Scientist: The target is small ribosomal subunit protein uS17c, or possibly one domain of it, and the binder is an antibody Fv.

Target: MAKKETSGIVVSNKMNKTIVVAVKKQIPHKKYGKIITKTNKYYAHDSFNECCIGDRVKIQEIRPLSKNKRWNLIELITKK

Starting design: VH: QVQLVQSGAEVKKPGASVKVSCKASGYGVDKRAIHWVRQAPGQGLEYMGWIIQKKGMINYAQKFQGRVTMTRDTSISTVYMEVRRLRSDDTAVYYCATLRPLDNVWGQGTLVTVSS VL: DIVMTQSPSSLSASVGDRVTITCRASQNILDGLHWYQHEPGKAPKLLIYAADNLAGGVTSRFSGSGSGTDFTLTISTLQPEDFATYYCLQLYSSIATFGGGTKVDIK

The predicted pose of the binder on its target:
């Protein structure tokens, strides 16, 4: 029962101990046949308020899954 | 890779203060919370608090409010933890650490001995 | 601060035994619970993060489970090198807290 992991960019840190992470994925546009980029936003728990807007982070699902679930912040990616 | 190097062992008398340093190196370490944890002889691990160099944010565990002060010198990438009004039960090994799951790094520890 | 109640405080077991250590949080911490192995004179070593994720370089004899308030660390087949004290740590709140520890003695 592996938890899903993904990476993205912090776009908000306004909520206490919570960040919003934008994750881009490419999907085919059914009508036009082109590849388009879709951005999904995830809420992640940042208990020490470490993150700033623009930070690259890795996040992991929390179980059990729900529509309003927060993800875990597991890494603040500091490599270029 | 983050590395944390602490100052050396200290012997203090009751009533004195001690200031332990933790020099942090590594890309982006100034954004990380650096946590302080201690262990007295024969006791469990005890969480003390954290500091973030870049943001200047600090938070103390309730037990240590009022006796512990954390500071930083960002020009040398160093954080400090000071315990005032030392008592014999403050004798412990003090650690600084980063505690993110995929960036879990500990300093080597600093023994502080408080004896009359 | 969130109180972490860890049990047992100590146990003795034989090589090959299955060992179970529990930790209970005073409030819901989701899966914000981590397990450490600690030997005196060394820094603590992370075993399990976020309740059930094995840390890098850690033997698969260790596993974690639980969420919310009740968490378990399991050593499936105890080995002589597993003699140590084990701590749970919550990182959910803005102030972390350790459990009281479980000393594992190997007979």
């Amino acid at each position: 029962m592996a938890k899903k992991e993904t990476s993205g960019i912090v776009v908000s840190n306004k909520m206490n101990k919570t960040i919003v992470v934008a994750v881009k994925k490419q999907i085919p546009h059914k009508k036009y046949g082109k590849i388009i980029t879709k951005t999904n936003k995830y809420y992640a728990h940042d208990s020490f308020n470490e993150c700033c807007i623009g930070d690259r982070v890795k996040i992991q699902e929390i179980r059990p899954l729900s529509k309003n679930k927060r993800w875990n912040l597991i890494e603040l990616i500091t490599k270029k | 890779q983050v590395q944390l190097v602490q100052s050396g062992a200290e012997v203090k008398k009751p009533g004195a203060s001690v200031k332990v340093s933790c020099k942090a190196s590594g890309y982006g370490v100034d954004k990380r919370a650096i946590h302080w944890v201690r262990q007295a002889p024969g006791q469990g691990l005890e969480y003390m608090g954290w500091i973030i160099q870049k943001k200047g944010m600090i938070n103390y565990a309730q037990k240590f409010q009022g006796r512990v002060t954390m500071t930083r010198d960002t020009s040398i990438s160093t954080v400090y933890m000071e315990v005032r009004r030392l008592r014999s039960d403050d004798t412990a090994v003090y650690y600084c650490a980063t505690l993110r799951p995929l960036d879990n790094v500990w300093g080597q520890g600093t023994l502080v001995t408080v004896s009359s | 601060d969130i109180v972490m109640t860890q049990s047992p405080s100590s146990l003795s077991a034989s090589v090959g035994d299955r060992v179970t250590i529990t930790c209970r949080a005073s409030q819901n911490i989701l899966d914000g619970l981590h397990w450490y192995q600690h030997e005196p004179g060394k820094a603590p070593k992370l075993l399990i993060y976020a309740a059930d994720n094995l840390a890098g370089g850690v033997t698969s004899r260790f596993s974690g489970s639980g969420s919310g308030t009740d968490f378990t660390l399991t050593i499936s087949t105890l080995q002589p090198e597993d003699f140590a004290t084990y701590y749970c740590l919550q990182l959910y709140s803005s102030i972390a807290t350790f459990g009281g520890g479980t000393k594992v003695d190997i007979k």

Where is the site?

Colleague: It spans strands and loops, mixing hydrophobic target residues such as F48 and I74 with charged ones such as K3, E50 and D55. All structures and binding effects here are computed, not measured. Numbering runs sequentially along each chain, and binder residues are marked heavy or light.

Scientist: The first round makes light N53I and light L91R. Would you call the result a stronger or weaker binder?

Colleague: Weaker, by prediction, so the start remains the running best. Light N53 hydrogen-bonds to target Q60, while light L91 rests against target F48. The variant cannot be placed reliably, so neither mutation can be singled out.

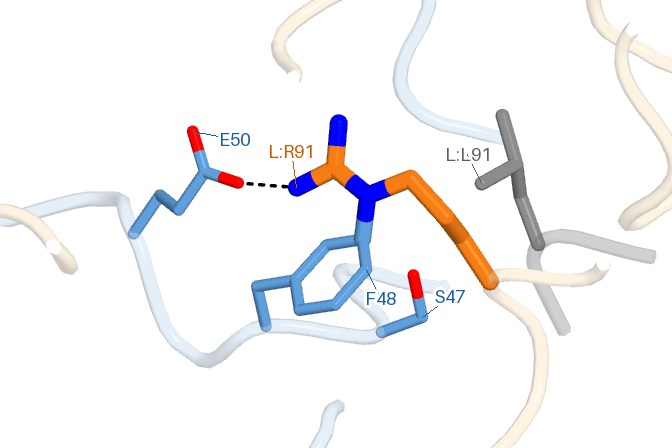
Light L91R near target S47, F48 and E50, with the old side chain gray, the new one orange and target residues blue. In every panel, a dashed line is a polar contact in that particular model; the discussion ignores those that don't recur across predictions.

Scientist: Would light L91A, Y92G and S94N together make a stronger or weaker candidate?

Colleague: Neither; it seems equivalent in the prediction and is not kept. It trims the side chains that meet target F48 and H45, while light S94 only grazes the target to begin with. The new pose is uncertain, leaving that tolerance unexplained.

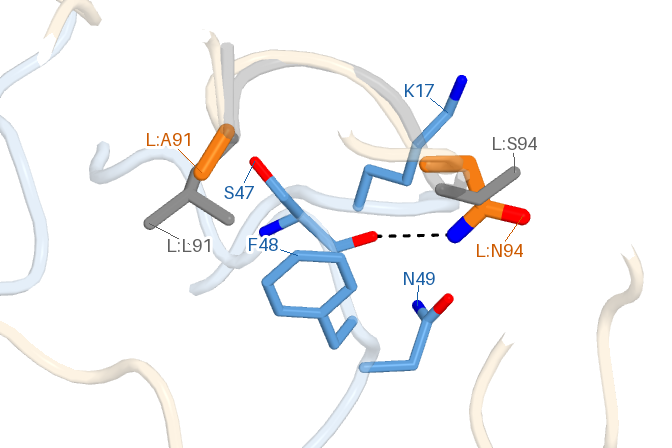
Light S94N and L91A with target K17, S47, F48 and N49.

Scientist: With heavy R100L and D103S, would binding suffer?

Colleague: No, predicted binding improves, making this the running best. In CDR-H3, heavy R100 trades salt bridges with target D46 and E50 for a leucine lying against target L73 and E75. Heavy R32 takes over pairing with target E50, and heavy 103 has no lasting contact either way. Leucine may suit that strand surface, though the two mutations are not separated.

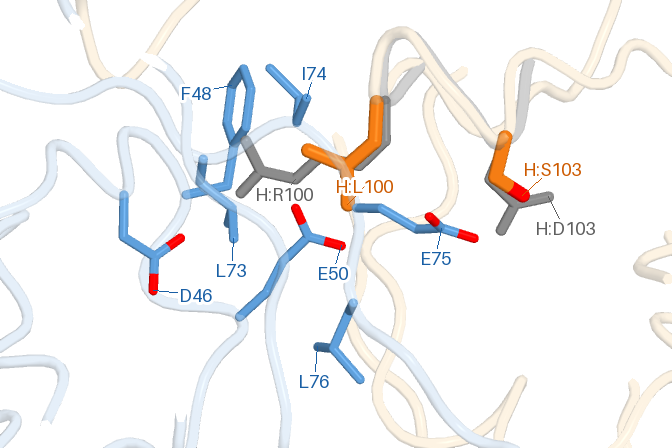
Heavy R100L and D103S with target D46, E50, L73 and E75.

Scientist: Do heavy R32G and light S93V strengthen the binder's hold?

Colleague: No, modelled binding stays roughly where it is, and neither carries forward. Glycine gives up the salt bridge to target E50 and the packing against target L76, while light 93 stays peripheral. That bridge appears dispensable.

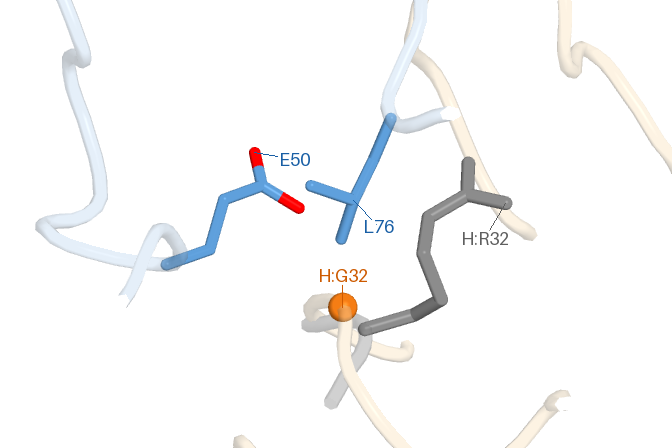
Heavy R32G with target E50 and L76.

Scientist: What is the expected affinity change for light Y92F?

Colleague: None to speak of, so tyrosine stays. Either ring at this CDR-L3 position leans on target H45, and the backbone hydrogen bonds to target H45 and S47 persist. The hydroxyl seems to add little.

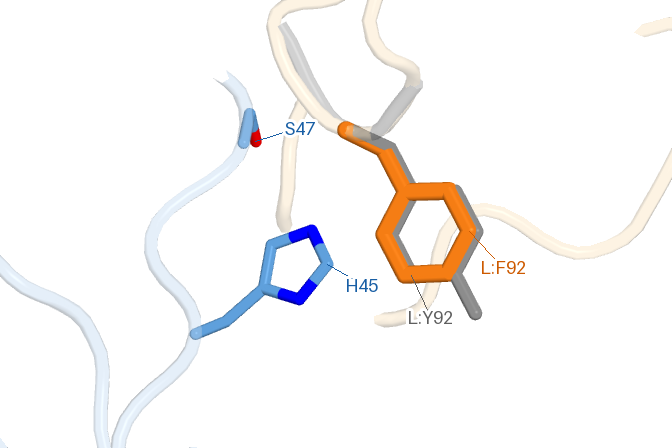
Light Y92F with target H45 and S47.

Scientist: Would heavy K54R give a stronger or weaker binder?

Colleague: Stronger, as predicted, and it becomes the running best. The CDR-H2 lysine has no stable contact, but arginine forms a salt bridge with target D55, hydrogen-bonds to the target E50 backbone and lies against target C52. Its broad guanidinium group probably helps it span several partners. Meanwhile, heavy R32 switches from target E50 to the backbone of target L76.

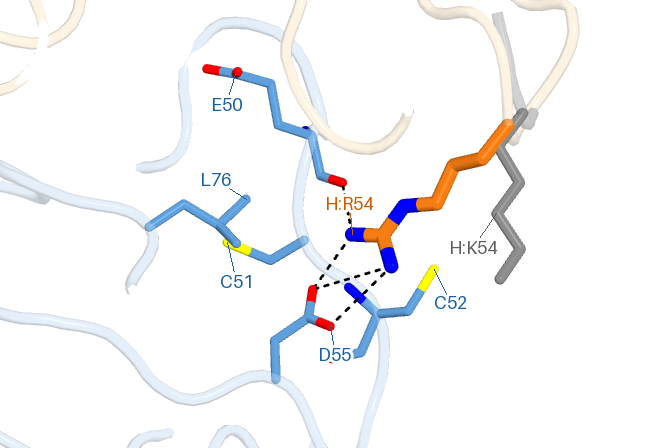
Heavy K54R with target E50, C52 and D55.

Scientist: Is light D52R with light N53Q a stronger or weaker candidate?

Colleague: Weaker, the prediction suggests, so both are dropped. In CDR-L2, light 52 loses its salt bridge to target K3 and puts a positive charge near target R63. Light Q53 touches target Q60 without the earlier hydrogen bond, and bonds from light D31 to target N72 and light A50 to target K3 also disappear. Reversing a charge beside this basic patch plausibly contributes.

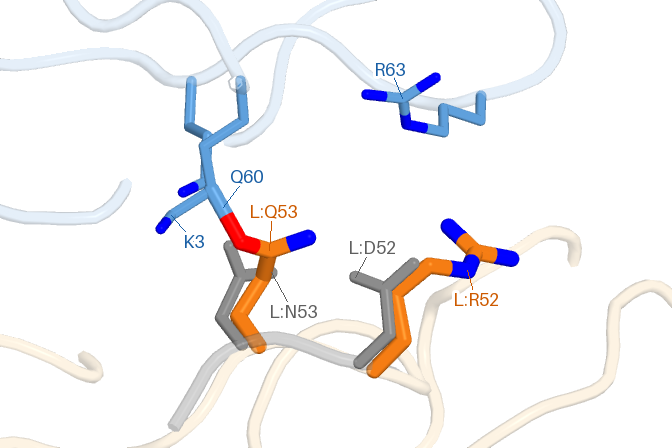
Light N53Q and D52R with target K3, Q60 and R63.

Scientist: Would binding suffer with light L30D?

Colleague: No, it is predicted to hold steady, and the running best stands. The CDR-L1 leucine sits against target I62, whereas aspartate finds no regular partner. That hydrophobic contact therefore looks minor.

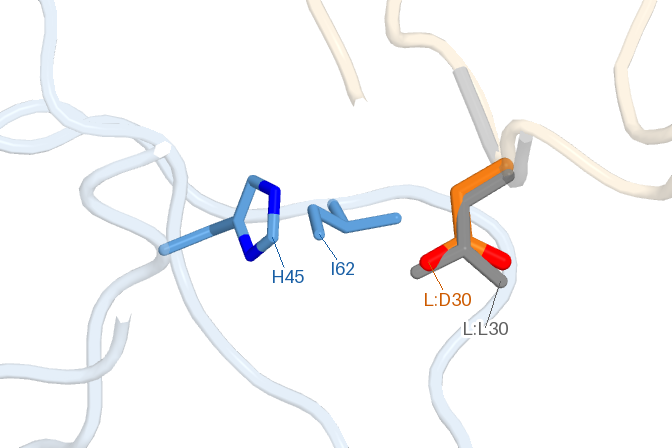
Light L30D with target H45 and I62.

Scientist: Does combining heavy P101L, light L30W and light D31L tighten the hold?

Colleague: No, computed binding gets far weaker, and all are discarded. Heavy 101 still meets target I74, and light W30 reaches target L65. Light L31 makes packing contacts but forfeits aspartate's salt bridge to target K3 and hydrogen bond to target N72. Heavy R32 and light A50 lose hydrogen bonds too. Added hydrophobic bulk may not repay those polar losses, though no mutation is isolated.

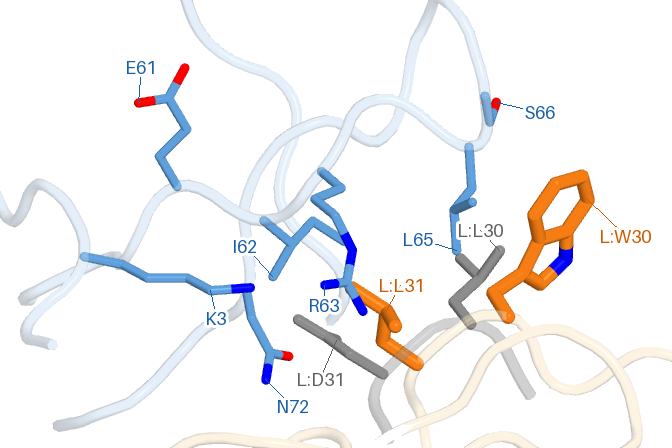
Light D31L and L30W with target K3, I62, R63, L65 and N72.

Scientist: What affinity change is expected from light Y49L?

Colleague: A large decrease, so tyrosine is retained. This framework residue only brushes target E5, Q60 and I74, and leucine just skims target Q60. Such faint contacts do not explain the size of the loss. The ring might support neighbouring binder loops.

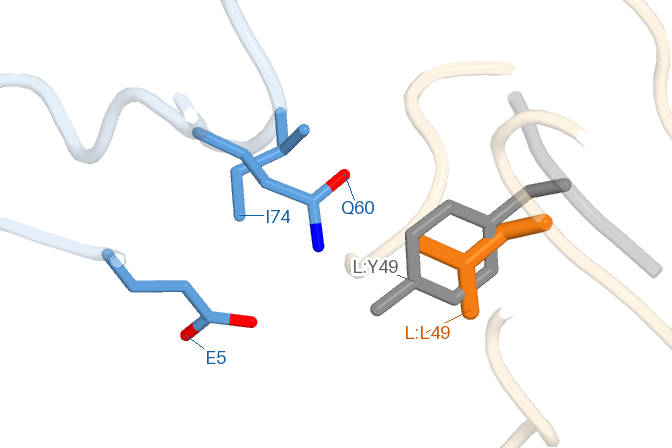
Light Y49L with target E5, Q60 and I74.

Scientist: Would you call light L91N a stronger or weaker binder?

Colleague: Much weaker in the prediction, so leucine stays. Both residues contact target F48 and hydrogen-bond through their backbone to target S47, so no lost contact accounts for it. One inference is that burying a polar amide beside the phenyl ring is costly, which fits the earlier tolerance of nonpolar alanine in combination.

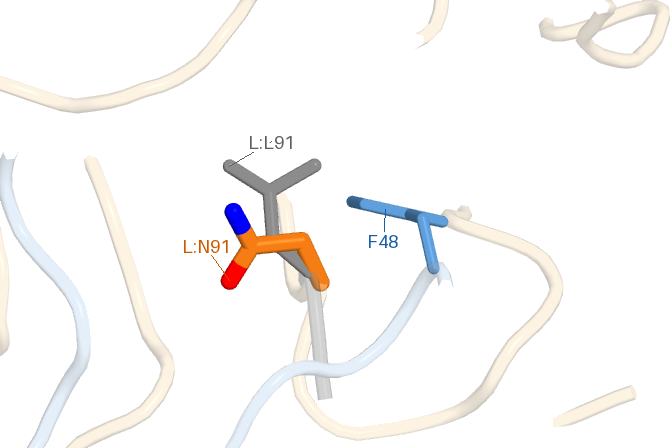
Light L91N with target F48.

Scientist: Would heavy A33V be a stronger or weaker candidate?

Colleague: Neither; its computed binding seems equivalent, and alanine remains. Valine in CDR-H1 keeps the backbone hydrogen bond to target E50 and adds contact with target F48, while heavy L100 replaces heavy I52 against target E50. There appears to be room for the extra methyl groups, but no reward.

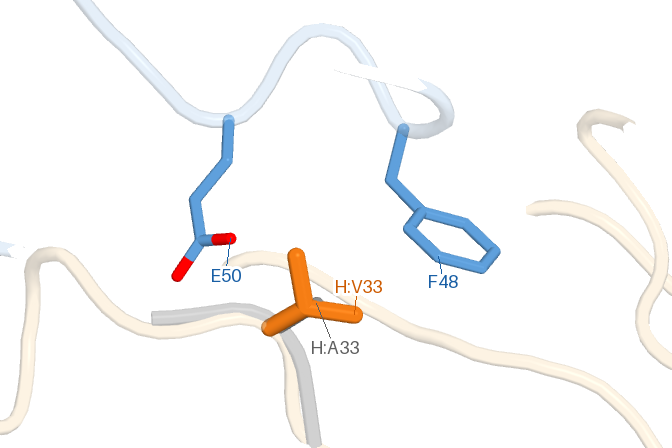
Heavy A33V with target F48 and E50.

Scientist: If heavy L102D and light L91F were made, would binding suffer?

Colleague: Yes, predicted binding suffers badly, and neither is kept. Heavy L102 normally lies along target I74 and E75, pairing backbone to backbone with the former. Aspartate could introduce repulsion from target E75, and light F91 could crowd target F48. With no dependable pose for the variant, both ideas remain conjecture.

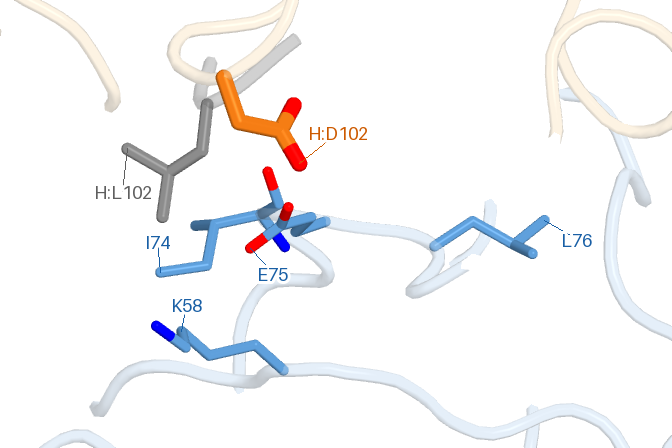
Heavy L102D, laid onto the earlier design's pose, with target K58, I74, E75 and L76.

Scientist: Do heavy R32Y, light N53T and light Y92F strengthen the hold?

Colleague: Yes, modelled binding strengthens, and all enter the running best. Heavy Y32 keeps a hydrogen bond to the target L76 backbone and settles its ring against target L76 and T78. Light T53 preserves the bond to target Q60, and light Y49 gains one to target E5. Light Y92F is neutral alone in the earlier round, so the other mutations are likelier contributors, in unknown shares.

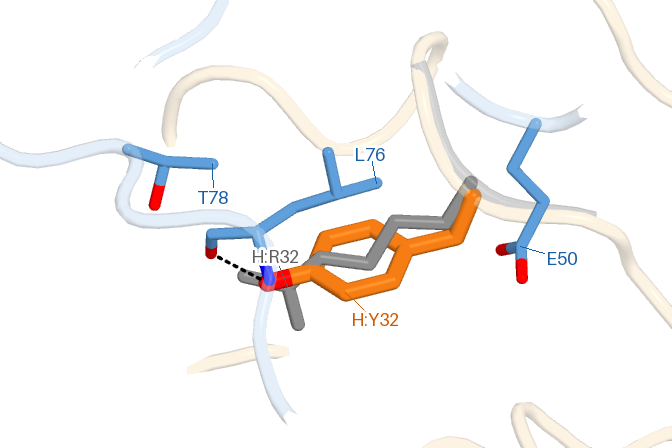
Heavy R32Y with target E50, L76 and T78.

Scientist: What is the expected affinity change for light D31E with light G32L?

Colleague: Essentially none, so the running best is unchanged. Glutamate keeps the salt bridge to target K3 and adds one to target R63, but loses the hydrogen bond to target N72 and contact with target I62. Light L32 newly meets target H45 and N72. The gains and losses may cancel.

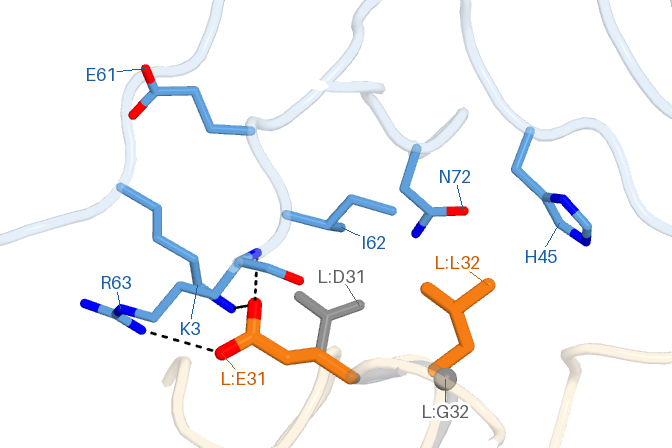
Light D31E and G32L with target K3, H45, I62, R63 and N72.

Scientist: Which design is best overall?

Colleague: The one carrying heavy R32Y, K54R, R100L and D103S with light N53T and Y92F. Its predicted binding is far better than the start's, and its interface is confidently modelled.

Its sequence is: VH: QVQLVQSGAEVKKPGASVKVSCKASGYGVDKYAIHWVRQAPGQGLEYMGWIIQRKGMINYAQKFQGRVTMTRDTSISTVYMEVRRLRSDDTAVYYCATLLPLSNVWGQGTLVTVSS VL: DIVMTQSPSSLSASVGDRVTITCRASQNILDGLHWYQHEPGKAPKLLIYAADTLAGGVTSRFSGSGSGTDFTLTISTLQPEDFATYYCLQLFSSIATFGGGTKVDIK

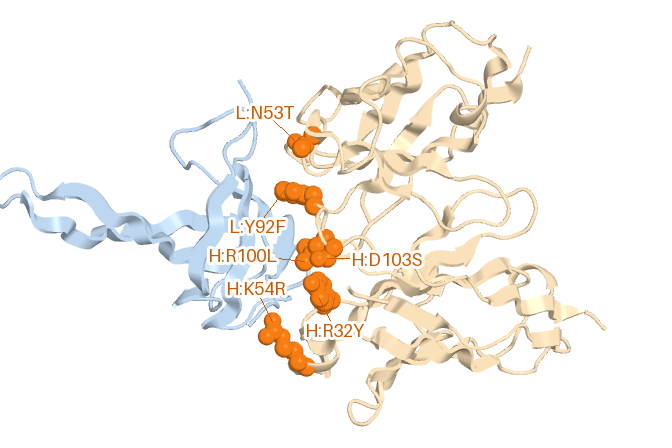
The whole final complex, with the target pale blue, the binder pale orange and side chains that differ from the start as orange spheres.

Scientist: What does this target want from a binder?

Colleague: On the heavy chain, the predictions favor arginine at 54 to reach target D55, the only gain traced to a single mutation. They also favor nonpolar heavy L100, P101 and L102 along the target strand from L73 to L76, and aromatic heavy Y32 beside target L76 and T78, though that evidence comes from combined mutations.

Target F48 is best served by nonpolar light L91, alongside the rings of heavy H35 and W50. Around target K3 and R63, the predictions favor acidic side chains at light 31 and 52, with a hydrogen-bonding residue at light 53 for target Q60. Light 49 is best left as tyrosine, while light 30 and 92 and heavy 33 allow some variation.

They disfavor a polar side chain at light 91 and leucine at light 49. Less directly, they argue against positive charge at light 52, hydrophobic replacement of light D31 and an acid at heavy 102.